The target is the bacterial ribonuclease VapC.

Target sequence: MKAIVDTAVWSLALRRGAPEKHQSVVSELGRLIADSQVVMLGPIRQELLSGMRDKKQFERLRTHLRAFPDLPLEAADYEMAADFFNICRAKGVQGSNTDFLICAAAVRRKLMVYTTDQDFTSYRRYTGVNLHG

Starting minibinder: MTKKERKLAALYEKFRLERDFLKGIRDMYNEPGNTKLEKEFEYFIKRIEKIKKRKEKEILAEN

This is the structural model for those sequences.
Amino acid sequence: MKAIVDTAVWSLALRRGAPEKHQSVVSELGRLIADSQVVMLGPIRQELLSGMRDKKQFERLRTHLRAFPDLPLEAADYEMAADFFNICRAKGVQGSNTDFLICAAAVRRKLMVYTTDQDFTSYRRYTGVNLHG
Amino acid sequence: MTKKERKLAALYEKFRLERDFLKGIRDMYNEPGNTKLEKEFEYFIKRIEKIKKRKEKEILAEN
Repeated sequence: MKAIVDTAVWSLALRRGAPEKHQSVVSELGRLIADSQVVMLGPIRQELLSGMRDKKQFERLRTHLRAFPDLPLEAADYEMAADFFNICRAKGVQGSNTDFLICAAAVRRKLMVYTTDQDFTSYRRYTGVNLHG
Repeated sequence: MTKKERKLAALYEKFRLERDFLKGIRDMYNEPGNTKLEKEFEYFIKRIEKIKKRKEKEILAEN
């Protein structure tokens, strides 16, 4: 089943010398890539690239990420993300606009989200997002 | 370029980008102490090559 892979997972896979505790995440990302199950979003691409302070690293990562075309976002994605933000805030659950956009894109398309961020467990309760893993 | 040639070019570029990404991760783990992850990524690279060859045959069989 296809999954939106969030920034945290990509970042773990792209770090040099990943410790043993992160290897299962790197392995699972490799499996998703090999099976054509990775879904990329523009905000995730932007977040990954903006984290590259070195121009050579930025250019190399940009080229690699072109293997993964963006899933186009629609007005309904942003509208649902805003709704999720308000629902979760009313229940005391804080999240970024990007987090809820990921949730909305996944829910509207029946995609999974692959993440190491525990906050998505809280988002699941009020958004219905399905988590890979 | 013909439609078939454009499809093949797109297939080869997609495969090249995915292969290079997987090789980049594999090479991070080819140091002493982590041959398991290196071997897994070698398997993933072989898997996408098999998929590429199958899709290539399908495109070539089109009229």

Every structure and binding outcome here is predicted by computation, and none has been measured.

## Mutant 1

Q: How does E to L at binder position 40 compare with the starting design in affinity?

A: It is predicted to fall far short, so the start remains the incumbent. On the binder's second helix, E40 hydrogen-bonds to target S27. Leucine can only rest against that serine, which also loses its contact with binder L37. A greasy side chain probably suits this polar spot poorly.

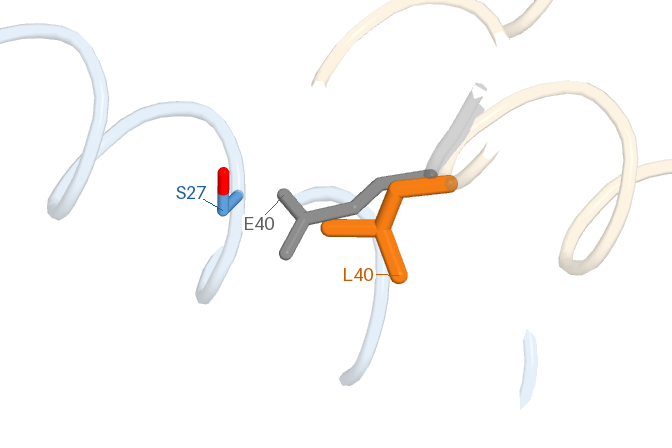
E to L at position 40 beside target S27, with the old side chain gray, the new one orange and the target blue. Only one of the repeated predictions is pictured each time, with dashes for its possible hydrogen bonds; the text goes by what most predictions agree on, which may be fewer bonds.

## Mutant 2

Q: Suppose we change Y to V at position 29. Is the binder poorer?

A: Yes, far poorer in the prediction. Y29, on the first helix, lies against target V26, whereas valine only grazes target R15, A18 and V26. It seems too short, and new contacts from binder M28 and F44 do not compensate.

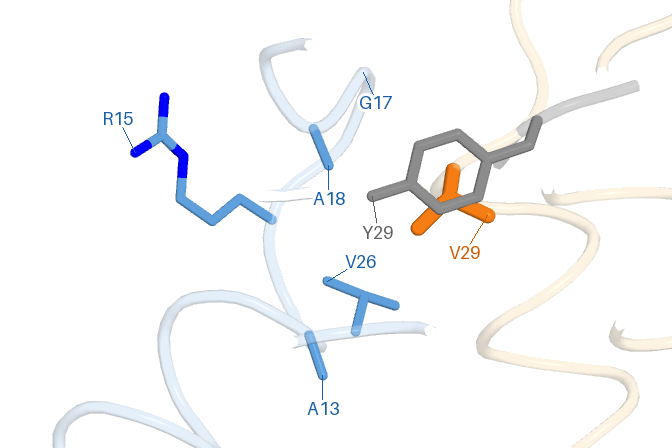
Y to V at position 29, with target A13, R15, G17, A18 and V26.

## Mutant 3

Q: Does F to Y at position 44 strengthen or weaken the complex?

A: Neither, as modelled. Both rings reach from the second helix to cover target G30, R31 and A34. Tyrosine adds hydrogen bonds to the side chain and backbone of target S27, but these may only repay the cost of taking its hydroxyl out of water. F44 stays.

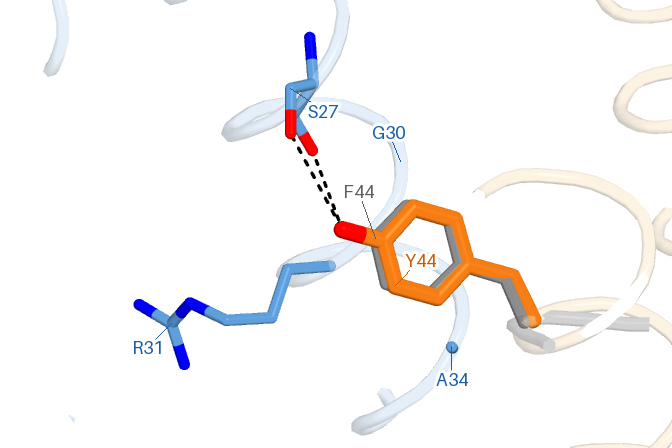
F to Y at position 44, with target S27, G30, R31 and A34.

## Mutant 4

Q: Would E to I at position 40 help or hurt the interaction?

A: It is predicted to hurt badly. Isoleucine cannot make glutamate's hydrogen bond to target S27, though the mutant's placement is too uncertain to read contacts from. As with leucine, lost polarity is a plausible cause.

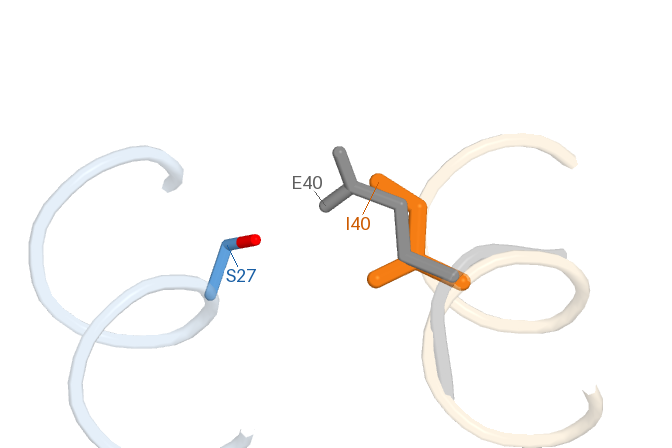
E to I at position 40, with target S27.

## Mutant 5

Q: How does L to M at position 22, with F to W at position 44, compare with the incumbent?

A: Its computed affinity is far lower. In the incumbent, first-helix L22 touches target I33, and F44 covers target G30, R31 and A34. The mutant has no reliable pose. Tryptophan may be too bulky, but we cannot blame either mutation alone.

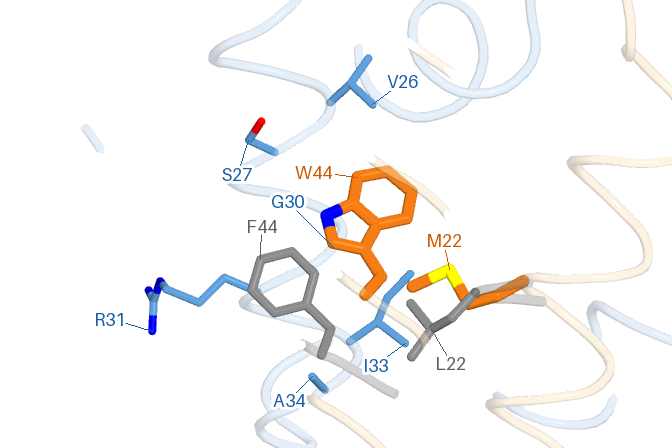
L to M at position 22 and F to W at position 44, with target V26, S27, G30, R31, I33 and A34.

## Mutant 6

Q: Suppose we make Y to I at position 29. Does binding suffer?

A: Yes, predicted binding suffers greatly. Tyrosine reaches target V26, while isoleucine finds no lasting contact. Together with valine, this suggests that a hydrophobic side chain needs the ring's reach here.

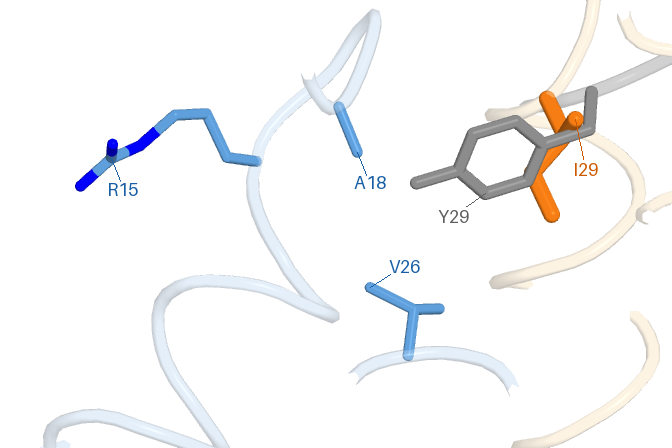
Y to I at position 29, with target R15, A18 and V26.

## Mutant 7

Q: Does I to N at position 48 strengthen or weaken the complex?

A: It strengthens the modelled complex, and this mutant becomes the incumbent. Asparagine, on the second helix, keeps isoleucine's contact with target A34 and adds a hydrogen bond to that residue's backbone. Binder E18 also gains contacts with target I33 and S36, including a hydrogen bond to the serine. Target A34 lies near a helix end, where free backbone carbonyls probably welcome an amide donor.

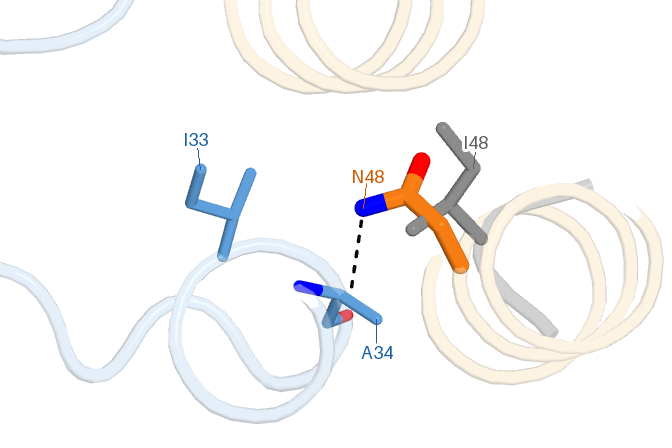
I to N at position 48, with target I33 and A34.

## Mutant 8

Q: Would F to V at position 41 help or hurt?

A: It is expected to hurt a great deal. F41, on the second helix, lies over target V26 and G30, while valine holds no stable contact. Glycine's lack of a side chain probably leaves a hollow that the ring fills. Binder L37 also loses target Q23, and new contacts from binder K14 and Y29 bring no rescue.

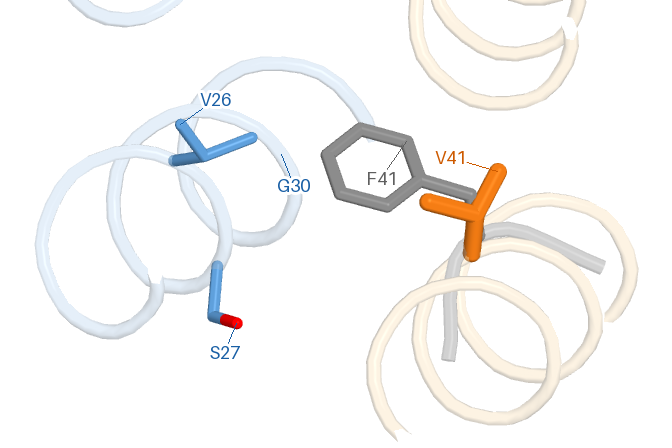
F to V at position 41, with target V26, S27 and G30.

## Mutant 9

Q: How does H in place of F at position 41 compare with the incumbent?

A: It falls far short in predicted affinity. Histidine loses the contacts with target V26 and G30, and binder L37 again leaves target Q23. A smaller, more polar ring apparently cannot stand in for phenylalanine.

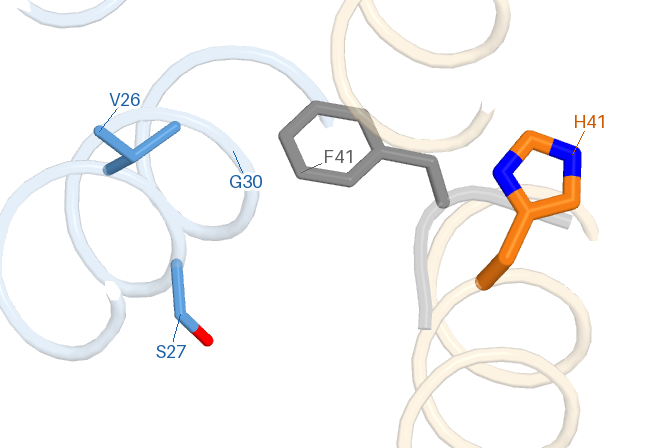
F to H at position 41, with target V26, S27 and G30.

## Mutant 10

Q: Suppose we combine L to M at position 37 with F to L at position 44. Is the binder poorer?

A: No, it is predicted to be better, and both mutations join the incumbent. On the second helix, M37 keeps target Q23 and trades S27 for V26. L44 retains target G30, R31 and A34 but gives up the incumbent's contact with S27, which binder F41 now touches. The flexible side chains may fit the target helix more snugly, though neither earns separate credit.

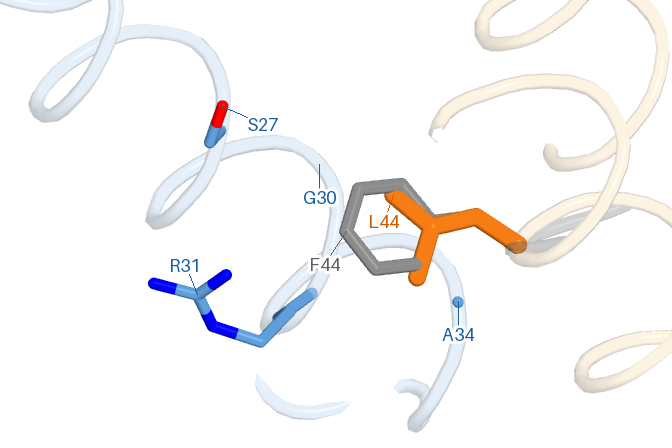
F to L at position 44, with target S27, G30, R31 and A34.

## Mutant 11

Q: Does E to R at position 31 strengthen or weaken the complex?

A: Neither, by prediction, so E31 stays. In the incumbent, this first-helix glutamate forms a salt bridge with target R16, whereas arginine finds no steady partner. The bridge seems to contribute little.

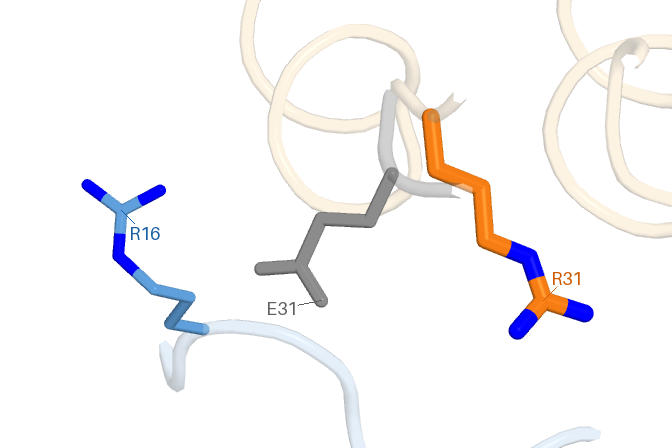
E to R at position 31, with target R16.

## Mutant 12

Q: Would E to D at position 40, with I to V at position 51, help or hurt?

A: Neither, really, as computed, and the incumbent stands. E40 now bonds to both target S27 and R31, while aspartate merely brushes S27. Farther along the second helix, valine loosens isoleucine's contact with target D35. Binder F15 gains target S36. Position 40 may need its charge or polarity more than any particular bond.

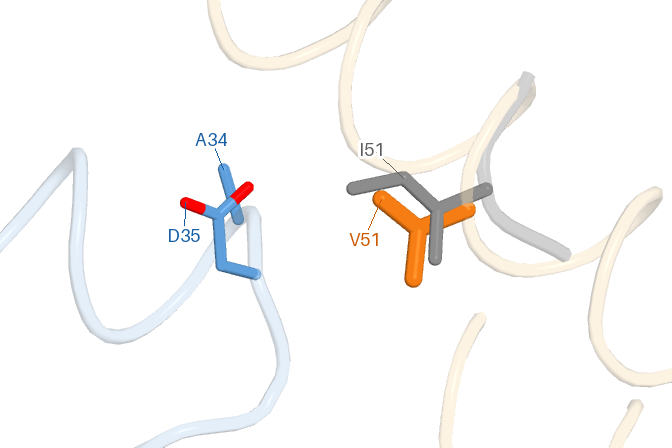
I to V at position 51, with target A34 and D35.

## Mutant 13

Q: How does P to E at position 32 compare with the incumbent?

A: It comes out ahead in predicted affinity and takes over. Proline, at the end of the first helix, has no regular partner. Glutamate lies against target R16 and hydrogen-bonds to the backbone of target G17, plausibly securing that loop. Meanwhile, binder Y29 regains target V26, and binder M28 loses target L14.

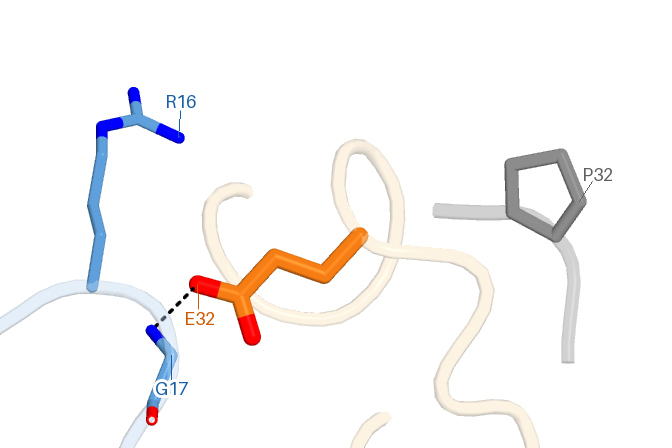
P to E at position 32, with target R16 and G17 and the old binder laid onto the new pose.

## Mutant 14

Q: Suppose we pair L to K at position 17 with R to F at position 47. Does binding suffer?

A: No, modelled binding is about as good, and neither mutation is kept. On the first helix, K17 holds target A67 but loses R66. On the second, F47 replaces a salt bridge to target D35 with packing against A34 and D35, while binder I51 loses that aspartate. Gains and losses may cancel.

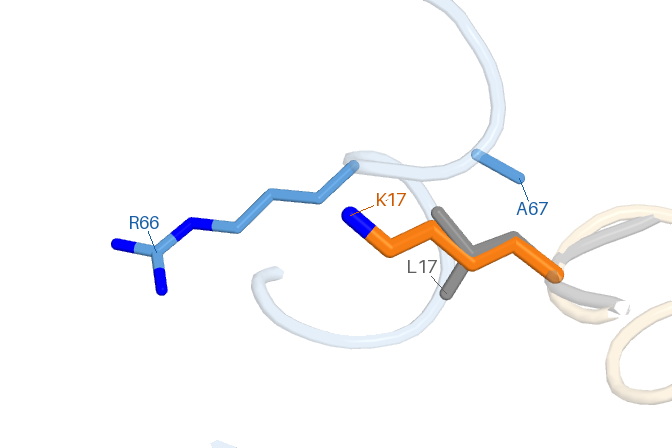
L to K at position 17, with target R66 and A67.

## Mutant 15

Q: Does E to W at position 31 strengthen or weaken the complex?

A: It is predicted to do neither, so the incumbent remains. The salt bridge to target R16 gives way to a glancing touch, and binder E40 settles against target S27. Again the bridge looks dispensable.

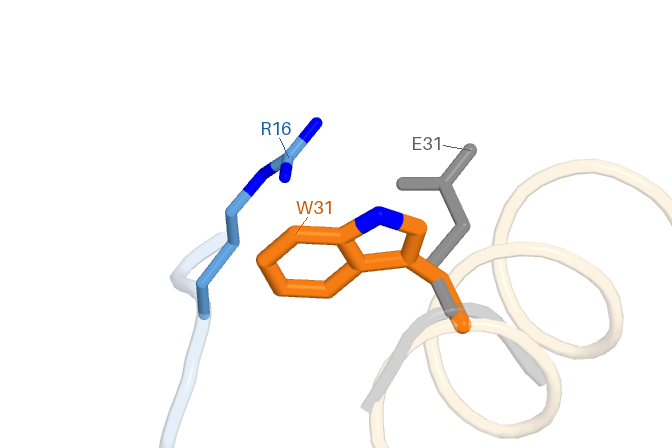
E to W at position 31, with target R16.

## Mutant 16

Q: Would I to L at position 51 help or hurt?

A: Neither, in the prediction, and I51 stays. Both isomers rest against target D35, so their branching seems unimportant.

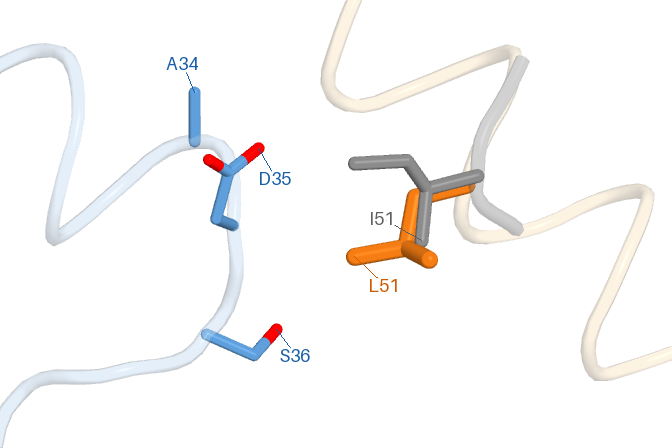
I to L at position 51, with target A34, D35 and S36.

## Mutant 17

Q: How does E to K at position 38 compare with the incumbent?

A: It matches closely in computed affinity and is not adopted. Neither side chain at this second-helix position engages the target consistently, which probably explains the tolerance. Binder E32 stops leaning on target R16, at no evident cost.

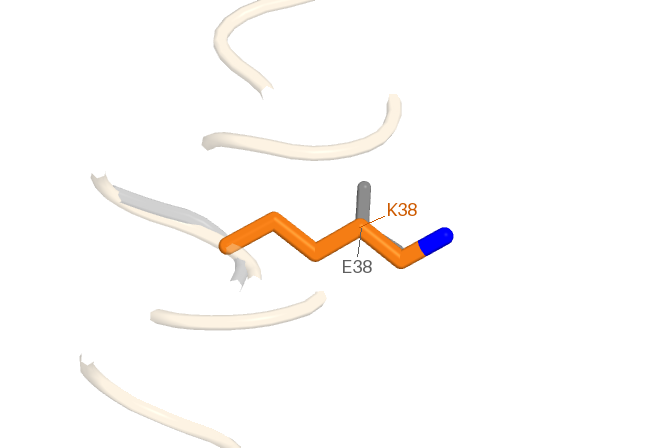
E to K at position 38, with no target residue close enough to draw.

## What the predictions favor

The best design is mutant 13, predicted to bind far better than the start. It carries P to E at position 32, L to M at position 37, F to L at position 44 and I to N at position 48.

Final sequence: MTKKERKLAALYEKFRLERDFLKGIRDMYNEEGNTKMEKEFEYLIKRNEKIKKRKEKEILAEN

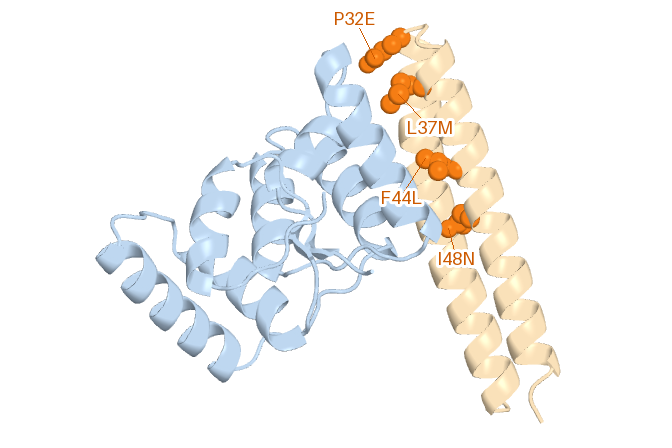
The final complex, with the target pale blue, the binder pale orange and the side chains that differ from the start as orange spheres.

The predictions favor a binder that covers the target helix from Q23 to A34, with large aromatics at binder positions 29 and 41 and the methionine and leucine pair at 37 and 44. Binder F21 sits among target W10, L14, I33, H64 and F68 and looks like an anchor, though no mutant tests it.

Around this core they favor polar side chains: an acid at 40 near target S27, and asparagine at 48 and glutamate at 32 to hydrogen-bond with the target backbone. Binder positions 17, 31, 38, 47 and 51 tolerate the mutations tried. The predictions argue against smaller side chains at 29 or 41, hydrophobic ones at 40, and methionine at 22 combined with tryptophan at 44.